The starting design is an 85-residue helical minibinder set against a STAS/SEC14 domain-containing protein from Marinicauda salina. All structures here are modeled, so every effect on binding is a prediction and not a measurement.

Target sequence: MVDEADDSLDSGIRLEFDREGGFVVARVTGRRTVERGHAARTETVAFLERFDTRRVLLDLRAGDYPPDLDDSAESIIRVFRPLKGLTIALLVRPEQRDLGVVAKVVTTGNWNEMRLFEDVDSARAWLTDAP

Starting binder: MSEELKKELNKEVDEIIEYLEKKGDYDAAEFLKDPKHREAFLYIMAEFLDELSDKSKEERLRLYAVIIRVIEKYQGGDFLERFLQ

Here is the predicted structure of the unmutated complex.
């Protein structure tokens, strides 16, 4: 099996299943491009199917997005718009809040539910209470 | 949504449209002038009041302009109208 670090460098995502909460934890790292975003989305959807859950904690805090909001918003919408039927706790740094708002708006319209968090415990609590 | 809040948000939509026109984003401005798109965006704005409560008006206008530009370019009116359901 290839090292998780090598897989992270390809798409920059690390995936694990939280057995107590019953949700997937998806953490992005490094420079975020649309190409890496497509790969990360594909890997995440497959992982969600493998564990038979629609609930995901998506942690953006270690991701390096373009500093210009128009550029980062365009990147997010191209990656996120195919997502359907997911419950997503989006975990962001304070300086990523605007990008998080964009992500929530463009994602919620496809039978997804997304809520923004800056605190990991709040995000986890919300996911465990989500229907 | 209260009538007072709806009035405030409608004024802000007018400001977003002016902002987009000043930037030369005429396609996005015209997109938001559509009555159904305008009404749908009010619901989006109302949903995000808490997330944006600490921003100045100018900061909110810039963010909303970004949101409208990407929705117009990549998703279209059908997407936006779903918020009326």
């Amino acid at each position: 099996m290839v090292d998780e670090a090598d897989d992270s460098l390809d798409s920059g995502i690390r995936l694990e299943f939280d057995r107590e909460g019953g949700f997937v934890v998806a953490r992005v790292t490094g420079r975020r491009t649309v190409e890496r975003g497509h790969a990360a989305r594909t890997e995440t959807v497959a992982f969600l199917e493998r564990f038979d859950t629609r609930r995901v904690l998506l942690d953006l805090r270690a991701g390096d997005y373009p500093p210009d909001l128009d550029d980062s918003a365009e990147s997010i919408i191209r990656v996120f718009r195919p997502l359907k039927g997911l419950t997503i706790a989006l975990l962001v740094r304070p300086e990523q809040r605007d990008l998080g708002v964009v992500a929530k708006v463009v994602t919620t319209g496809n039978w997804n539910e997304m809520r923004l968090f800056e605190d990991v415990d709040s995000a986890r609590a919300w996911l465990t209470d989500a229907p | 949504m209260s009538e007072e809040l709806k009035k405030e948000l409608n004024k802000e939509v007018d400001e977003i449209i002016e902002y987009l026109e000043k930037k030369g984003d005429y396609d996005a401005a015209e997109f938001l002038k559509d009555p159904k798109h305008r009404e749908a965006f009010l619901y989006i704005m109302a949903e995000f009041l808490d997330e944006l409560s600490d921003k100045s008006k100018e900061e909110r206008l810039r963010l909303y302009a970004v949101i409208i530009r990407v929705i117009e370019k990549y998703q279209g009116g059908d997407f936006l109208e779903r918020f009326l359901q």

The binder docks through helices 3, 4 and 5. Its Ile44, Phe48, Leu63, Ile67 and Phe79 cover a hydrophobic patch formed by target Val101, Val105 and Val106, while its Val70 and Tyr74 lie along another target helix, around Ile77. Salt bridges to target Asp70, Glu74, Arg97, Asp98 and Lys104 border this core. Each candidate carries mutations in the binder and is compared with the parent, the best design so far.

Candidate 1 is p.Leu63Arg, and its predicted effect on binding is negative. In helix 4, Leu63 rests against target Asp98 and Val101. Arginine gives up that packing and brings a positive charge close to target Arg97. The pose shifts, and binder Lys55 loses its salt bridge to target Asp98. Lost hydrophobic cover and charge repulsion probably both contribute. The parent stays.

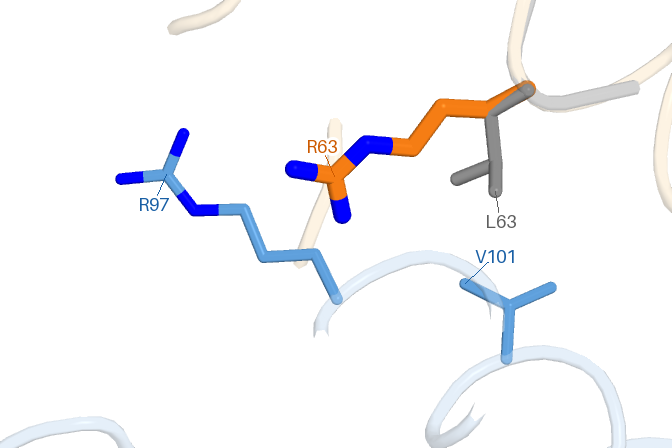
The p.Leu63Arg site with the old binder laid onto the new pose, showing the old side chain in gray, the new one in orange, and target Arg97 and Val101 in blue. Here and below, any dashes link polar atoms that lie close in one sampled model; the text counts only contacts that most of the models share.

Candidate 2, the p.Val70Leu variant, is predicted to bind more tightly than the parent. Valine at this helix 4 position touches target Ala73 and Ile77. Leucine keeps both and also reaches target Glu74, suggesting that the longer side chain fills the space better. In helix 5, binder Phe79 picks up target Asn110 and binder Phe83 picks up target Gly109, although some packing is lost elsewhere. This becomes the parent.

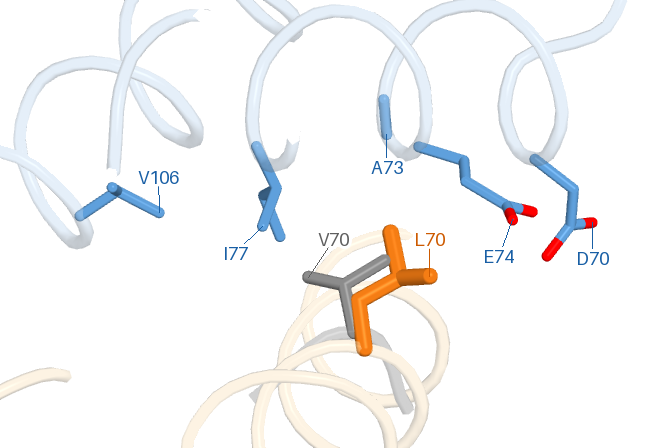
The p.Val70Leu site beside target Ala73, Glu74 and Ile77.

Computed for candidate 3, p.Arg82Lys: weaker binding. Arg82, in helix 5, hydrogen-bonds to Asn110 and the backbone of Gly109 in a target loop, and leans on target Trp111. Lysine only grazes Asn110, and binder Phe79 and Phe83 lose contacts with the same loop. Since the charge is unchanged, arginine's reach and its flat, hydrogen-bonding guanidinium group seem to be what matter. Arg82 is kept.

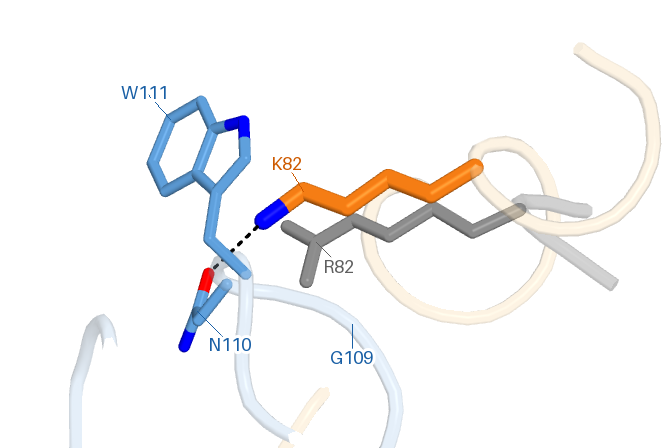
The p.Arg82Lys site with target Gly109, Asn110 and Trp111.

If p.Arg82Met is introduced, as in candidate 4, binding is expected to weaken. Methionine lies against target Gly109 but makes none of arginine's hydrogen bonds and misses target Trp111. Taken with the lysine result, this suggests that neither a long side chain nor a positive charge is enough for this loop. The mutation is dropped.

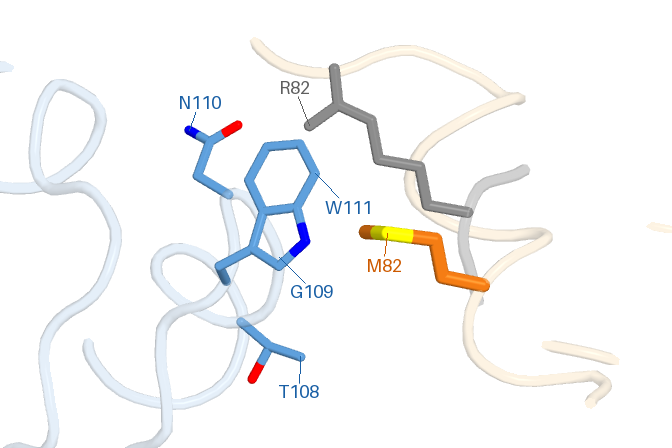
The p.Arg82Met site with target Thr108 through Trp111.

Candidate 5, p.Ile44Asn, pushes predicted binding sharply downward. Ile44 in helix 3 sits on target Val105, which asparagine hardly reaches, and binder Phe79 also comes off target Val106 and Gly109. A polar amide is probably a poor cover for the valine patch, whose side chains offer it no hydrogen bonds. Ile44 stays.

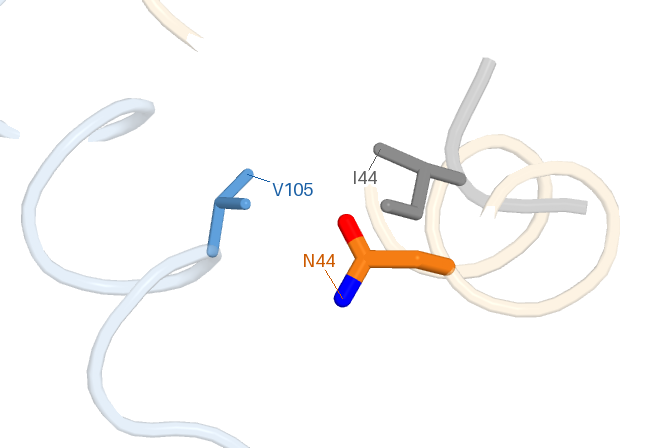
The p.Ile44Asn site next to target Val105.

Candidate 6 combines p.Arg62Leu, p.Phe79Ser and p.Phe83Asn, and the modeled effect on binding is about neutral. Binder position 62, in helix 4, loses only a glancing contact with target Leu69. In helix 5, the phenylalanines had covered target Val106 and Thr108 through Asn110. Their replacements keep some packing and add hydrogen bonds to the target backbone, Ser79 at Gly109 and Asn83 at Val105. These bonds may offset the lost rings, but the individual effects cannot be separated. None of the mutations is carried forward.

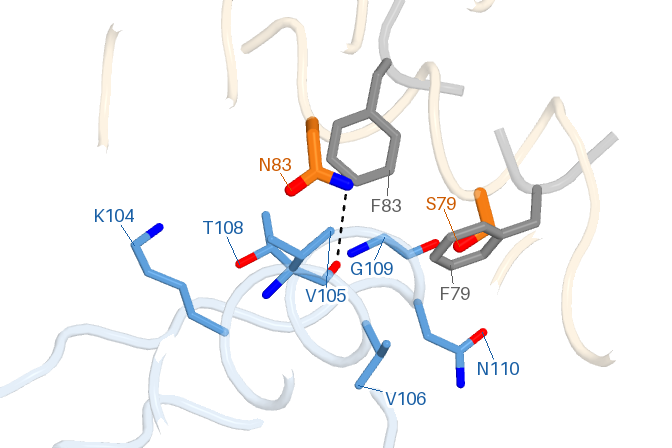
The p.Phe83Asn and p.Phe79Ser sites with target Val105, Val106, Thr108, Gly109 and Asn110.

Candidate 7, carrying p.Ile67Asn, p.Leu70Tyr and p.Phe79Val, is predicted to bind far less tightly than the parent. In the parent, Ile67 skims target Val101, Val102 and Val105, Leu70 fits against target Ala73, Glu74 and Ile77, and Phe79 covers target Val106 and the adjoining loop. The variant has no reliable docked arrangement, so its contacts cannot explain the result. A polar group near the valines or crowding by tyrosine are only possibilities. The parent stands.

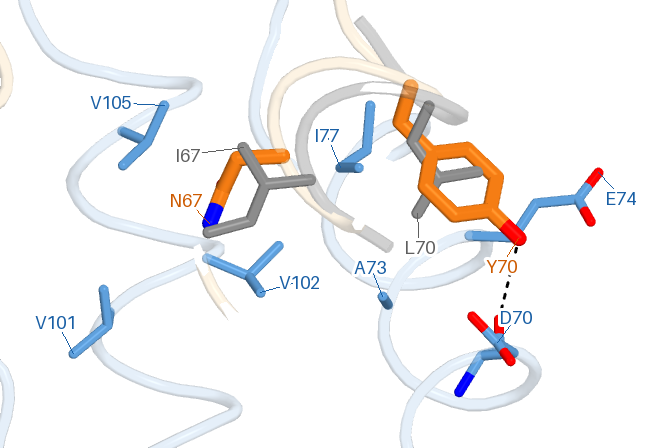
The p.Leu70Tyr and p.Ile67Asn sites with target Ala73, Glu74, Ile77, Val101, Val102 and Val105.

Computed for candidate 8, with p.Glu47Arg, p.Leu70Ile and p.Phe79Ile: weaker binding. Binder position 47, in helix 3, swaps a faint contact with target Lys104 for one with target Thr108. Ile70 meets the same target residues as leucine did, while Ile79 keeps target Val106 but loses Gly109 and Asn110. Thinner coverage of the loop or the charge reversal near Lys104 could be responsible, though no mutation is isolated. All three are dropped.

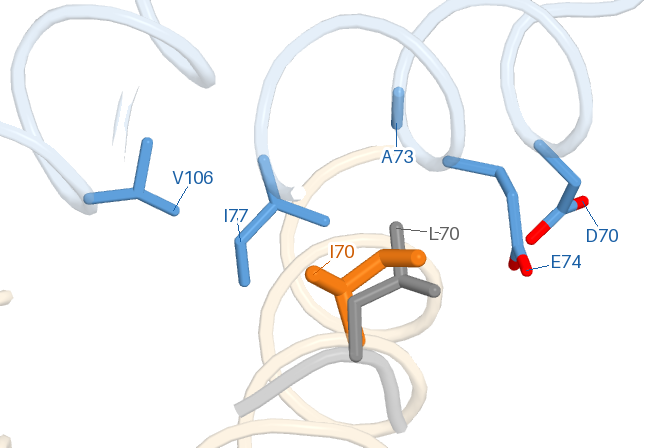
The p.Leu70Ile site beside target Ala73, Glu74 and Ile77.

If the binder takes p.Arg69Tyr, as in candidate 9, binding is expected to weaken. Arg69 in helix 4 forms a salt bridge with target Asp70, whereas tyrosine finds no lasting partner. Binder Lys23 now pairs with Asp70, apparently without making up the loss. This acidic edge seems to suit a cation at binder position 69, and arginine is retained.

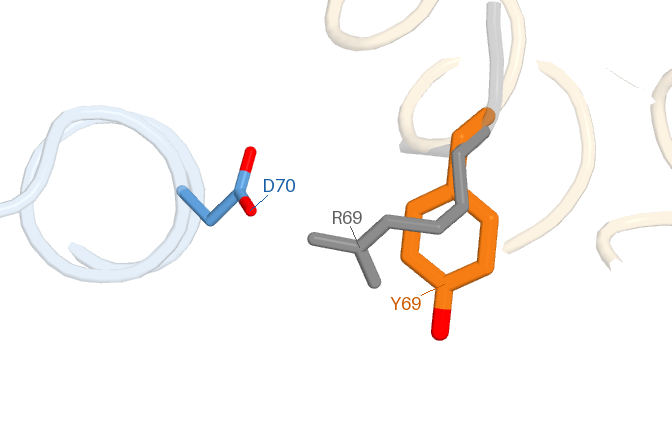
The p.Arg69Tyr site near target Asp70.

Candidate 10, p.Glu51Tyr, moves predicted binding upward. Glu51 in helix 3 has a salt bridge to target Lys104 and a backbone hydrogen bond to target Arg97. Tyrosine gives up the bridge, keeps the backbone bond, lays its ring against target Arg97, Val101 and Leu116, and hydrogen-bonds to target Glu118. A ring with a polar tip appears to suit this largely nonpolar site with an acid at its edge. The new parent carries Tyr51 and Leu70.

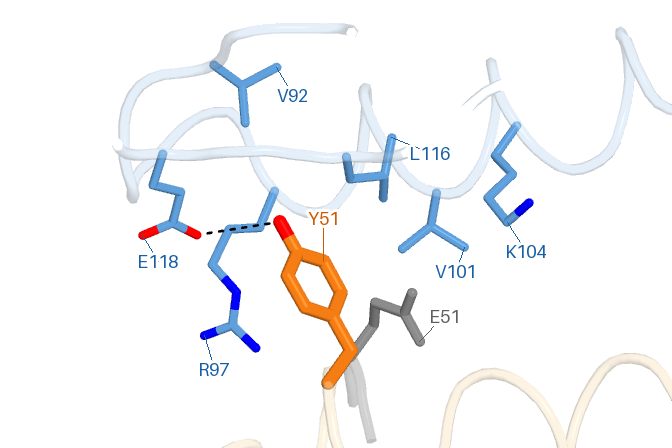
The p.Glu51Tyr site among target Arg97, Val101, Lys104, Leu116 and Glu118.

Candidate 11 joins p.Asp54Gln, p.Tyr74Asp and p.Phe83Ser, and the predicted effect is strongly negative. Tyr74 in helix 4 spans target Glu74, Ile77, Arg78 and Arg81 and hydrogen-bonds at both ends of that stretch, but aspartate merely brushes Ile77 and Arg81. In the binder loop, Gln54 loses the salt bridge to target Arg97, and in helix 5, Ser83 leaves target Thr108. Removing the tyrosine costs the most contact, although its share of the outcome is unknown. The parent is unchanged.

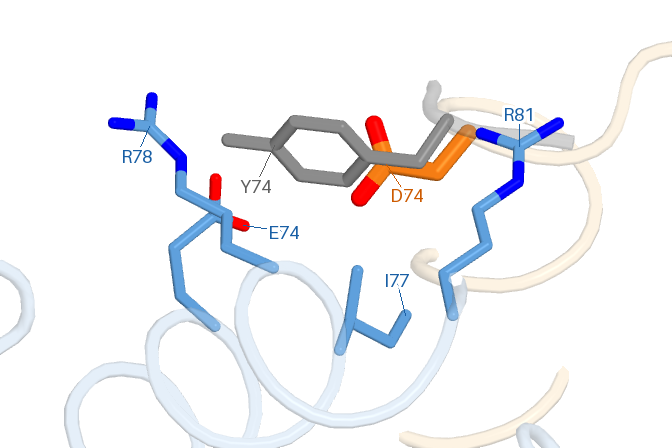
The p.Tyr74Asp site with target Glu74, Ile77, Arg78 and Arg81.

Candidate 12, the variant with p.Asp54Glu, p.Leu63Ile and p.Phe79Trp, is modeled as binding less tightly than the parent. Glu54 preserves the bridge to target Arg97, and Trp79 adds packing and a backbone hydrogen bond at target Thr108. Ile63, however, no longer makes leucine's firm contacts with target Leu69, Asp98 and Val101. Binder Ile44 also leaves target Val105, and binder Tyr51 leaves target Leu116. A looser core may outweigh the gain at the edge, whichever mutation causes it. None is kept.

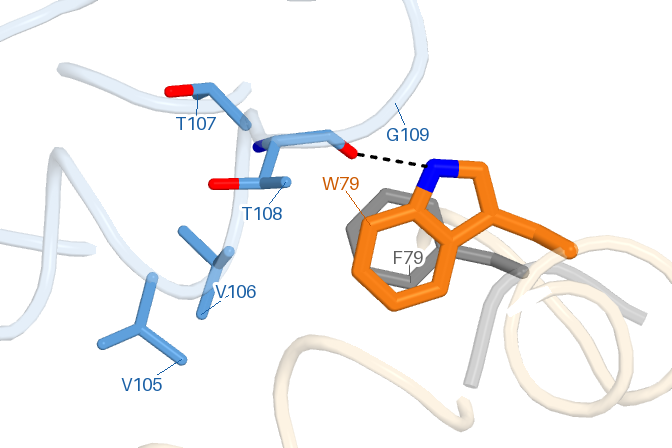
The p.Phe79Trp site with target Val105 through Gly109.

Computed for candidate 13, with p.Tyr51Met, p.Arg69Lys and p.Gln75Phe: weaker binding. Met51 keeps tyrosine's packing partners but lacks the hydrogen bonds to target Arg97 and Glu118. Lys69 still pairs with target Asp70, though binder Lys23 no longer does. Phe75, in helix 4, trades glutamine's hydrogen bond to the target Val106 backbone for packing against target Ile77, Arg81 and Val106. The combined loss of polar contacts is a plausible cause. The parent stays.

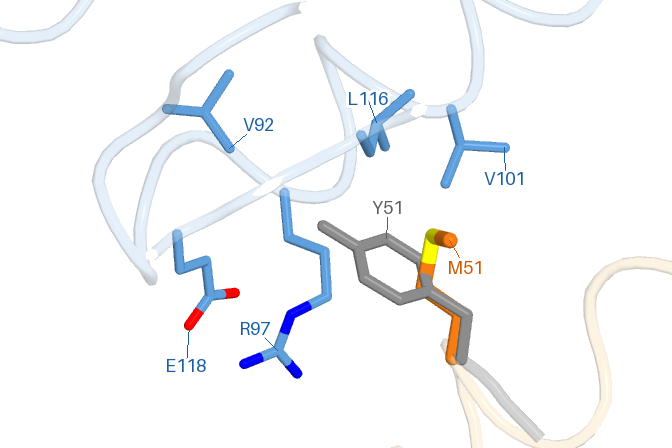
The p.Tyr51Met site among target Arg97, Val101, Leu116 and Glu118.

If p.Gln75Tyr is introduced, as in candidate 14, binding is expected to stay about the same. Tyrosine retains the hydrogen bond to the target Val106 backbone and adds packing against target Ile77, Arg81 and Val106, while binder Tyr51 loses its backbone bond to target Arg97. The contacts do not clearly explain why the extra packing brings no gain. The candidate is not adopted.

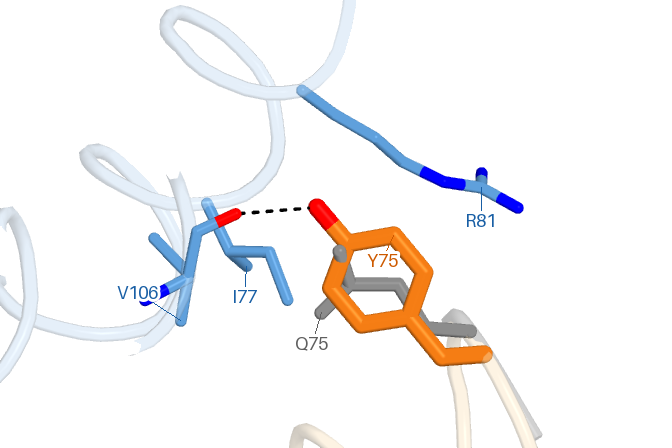
The p.Gln75Tyr site with target Ile77, Arg81 and Val106.

Candidate 15, p.Arg62Lys, leaves predicted binding basically where it is. Both side chains are positive and only skim target Leu69, and no other contact changes, as would be expected of a peripheral position. The parent remains.

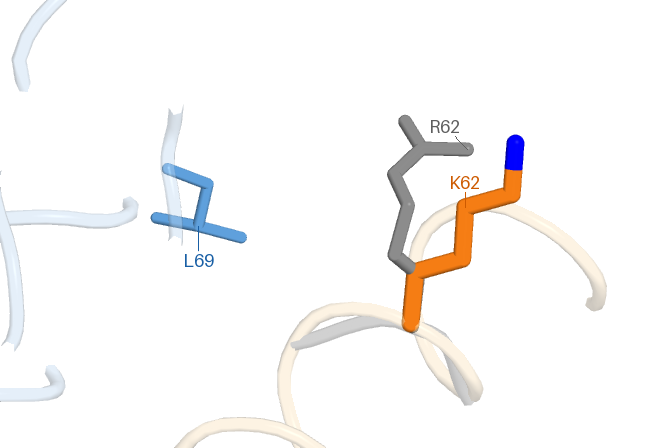
The p.Arg62Lys site near target Leu69.

Candidate 16 is p.Tyr51Ser, and its computed effect on binding is negative. Serine keeps the backbone hydrogen bond to target Arg97 but loses all of the ring's packing and the bond to target Glu118. Binder Leu63 also slips off target Val101. A hydroxyl alone seems insufficient without a ring to fill the site and carry it toward the acid. Tyr51 stays.

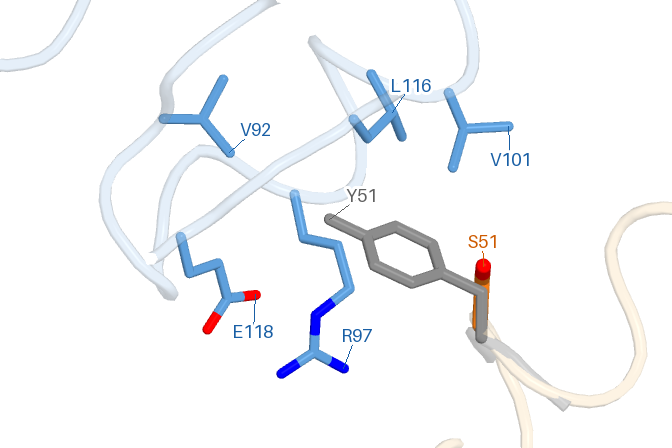
The p.Tyr51Ser site among target Arg97, Val101, Leu116 and Glu118.

Candidate 17, carrying p.Lys55Phe, p.Arg62Lys and p.Gln75Tyr, is predicted to bind more tightly than the parent. In the binder loop, Phe55 replaces a salt bridge to target Asp98 with packing against target Arg97 and Asp98. Lys62 remains marginal, and Tyr75 again adds ring packing while holding the target Val106 backbone. Binder Arg82 regains its contacts with target Gly109 and Trp111. The mutations at 62 and 75 are each about neutral alone, so the gain may come from Phe55, which is untested by itself, or from the combination. All three are kept.

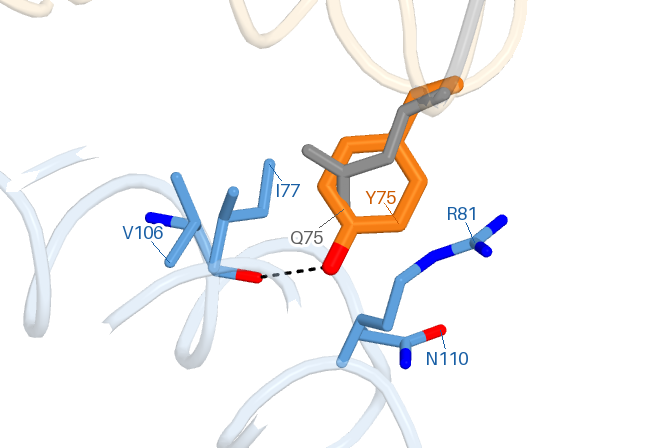
The p.Gln75Tyr site with target Ile77, Arg81, Val106 and Asn110.

Candidate 17 is the best design overall, differing from the start by p.Glu51Tyr, p.Lys55Phe, p.Arg62Lys, p.Val70Leu and p.Gln75Tyr. Its interface is modeled with confidence, and its predicted binding is far better than that of the starting design.

Final binder: MSEELKKELNKEVDEIIEYLEKKGDYDAAEFLKDPKHREAFLYIMAEFLDYLSDFSKEERLKLYAVIIRLIEKYYGGDFLERFLQ

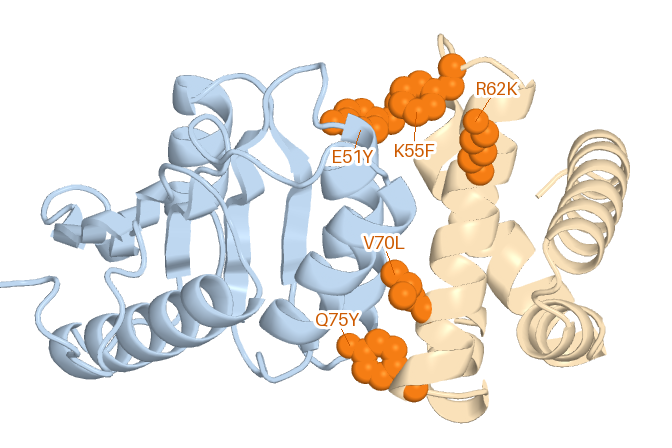
The whole final complex, with the target in pale blue, the binder in pale orange and the side chains that differ from the start as orange spheres.

Against this target, the predictions favor a close-fitting hydrophobic core. Binder Ile44, Phe48, Leu63 and Ile67 cover the target's valine patch, while binder Leu70 and Tyr74 lie along the helix bearing target Ile77. Binder position 51 does best with tyrosine, which packs against target Val101 and Leu116 and reaches Glu118. At the edges, the models favor a cation at binder position 69 facing target Asp70, and arginine at binder position 82 for the target loop from Gly109 to Trp111. The best design also keeps an acid at 54 opposite target Arg97. Aromatic rings at binder positions 55 and 75 are supported only as part of a combination. Position 62 accepts lysine, and 79 and 83 tolerate small hydrogen-bonding residues in the one candidate that pairs them.

The predictions argue against polar or charged side chains at binder positions 44 and 63, a small residue at 51, loss of the charge at 69, and lysine or methionine at 82. They also call for caution with asparagine at 67, tyrosine at 70 and aspartate at 74, each seen only in a combination with far weaker predicted binding.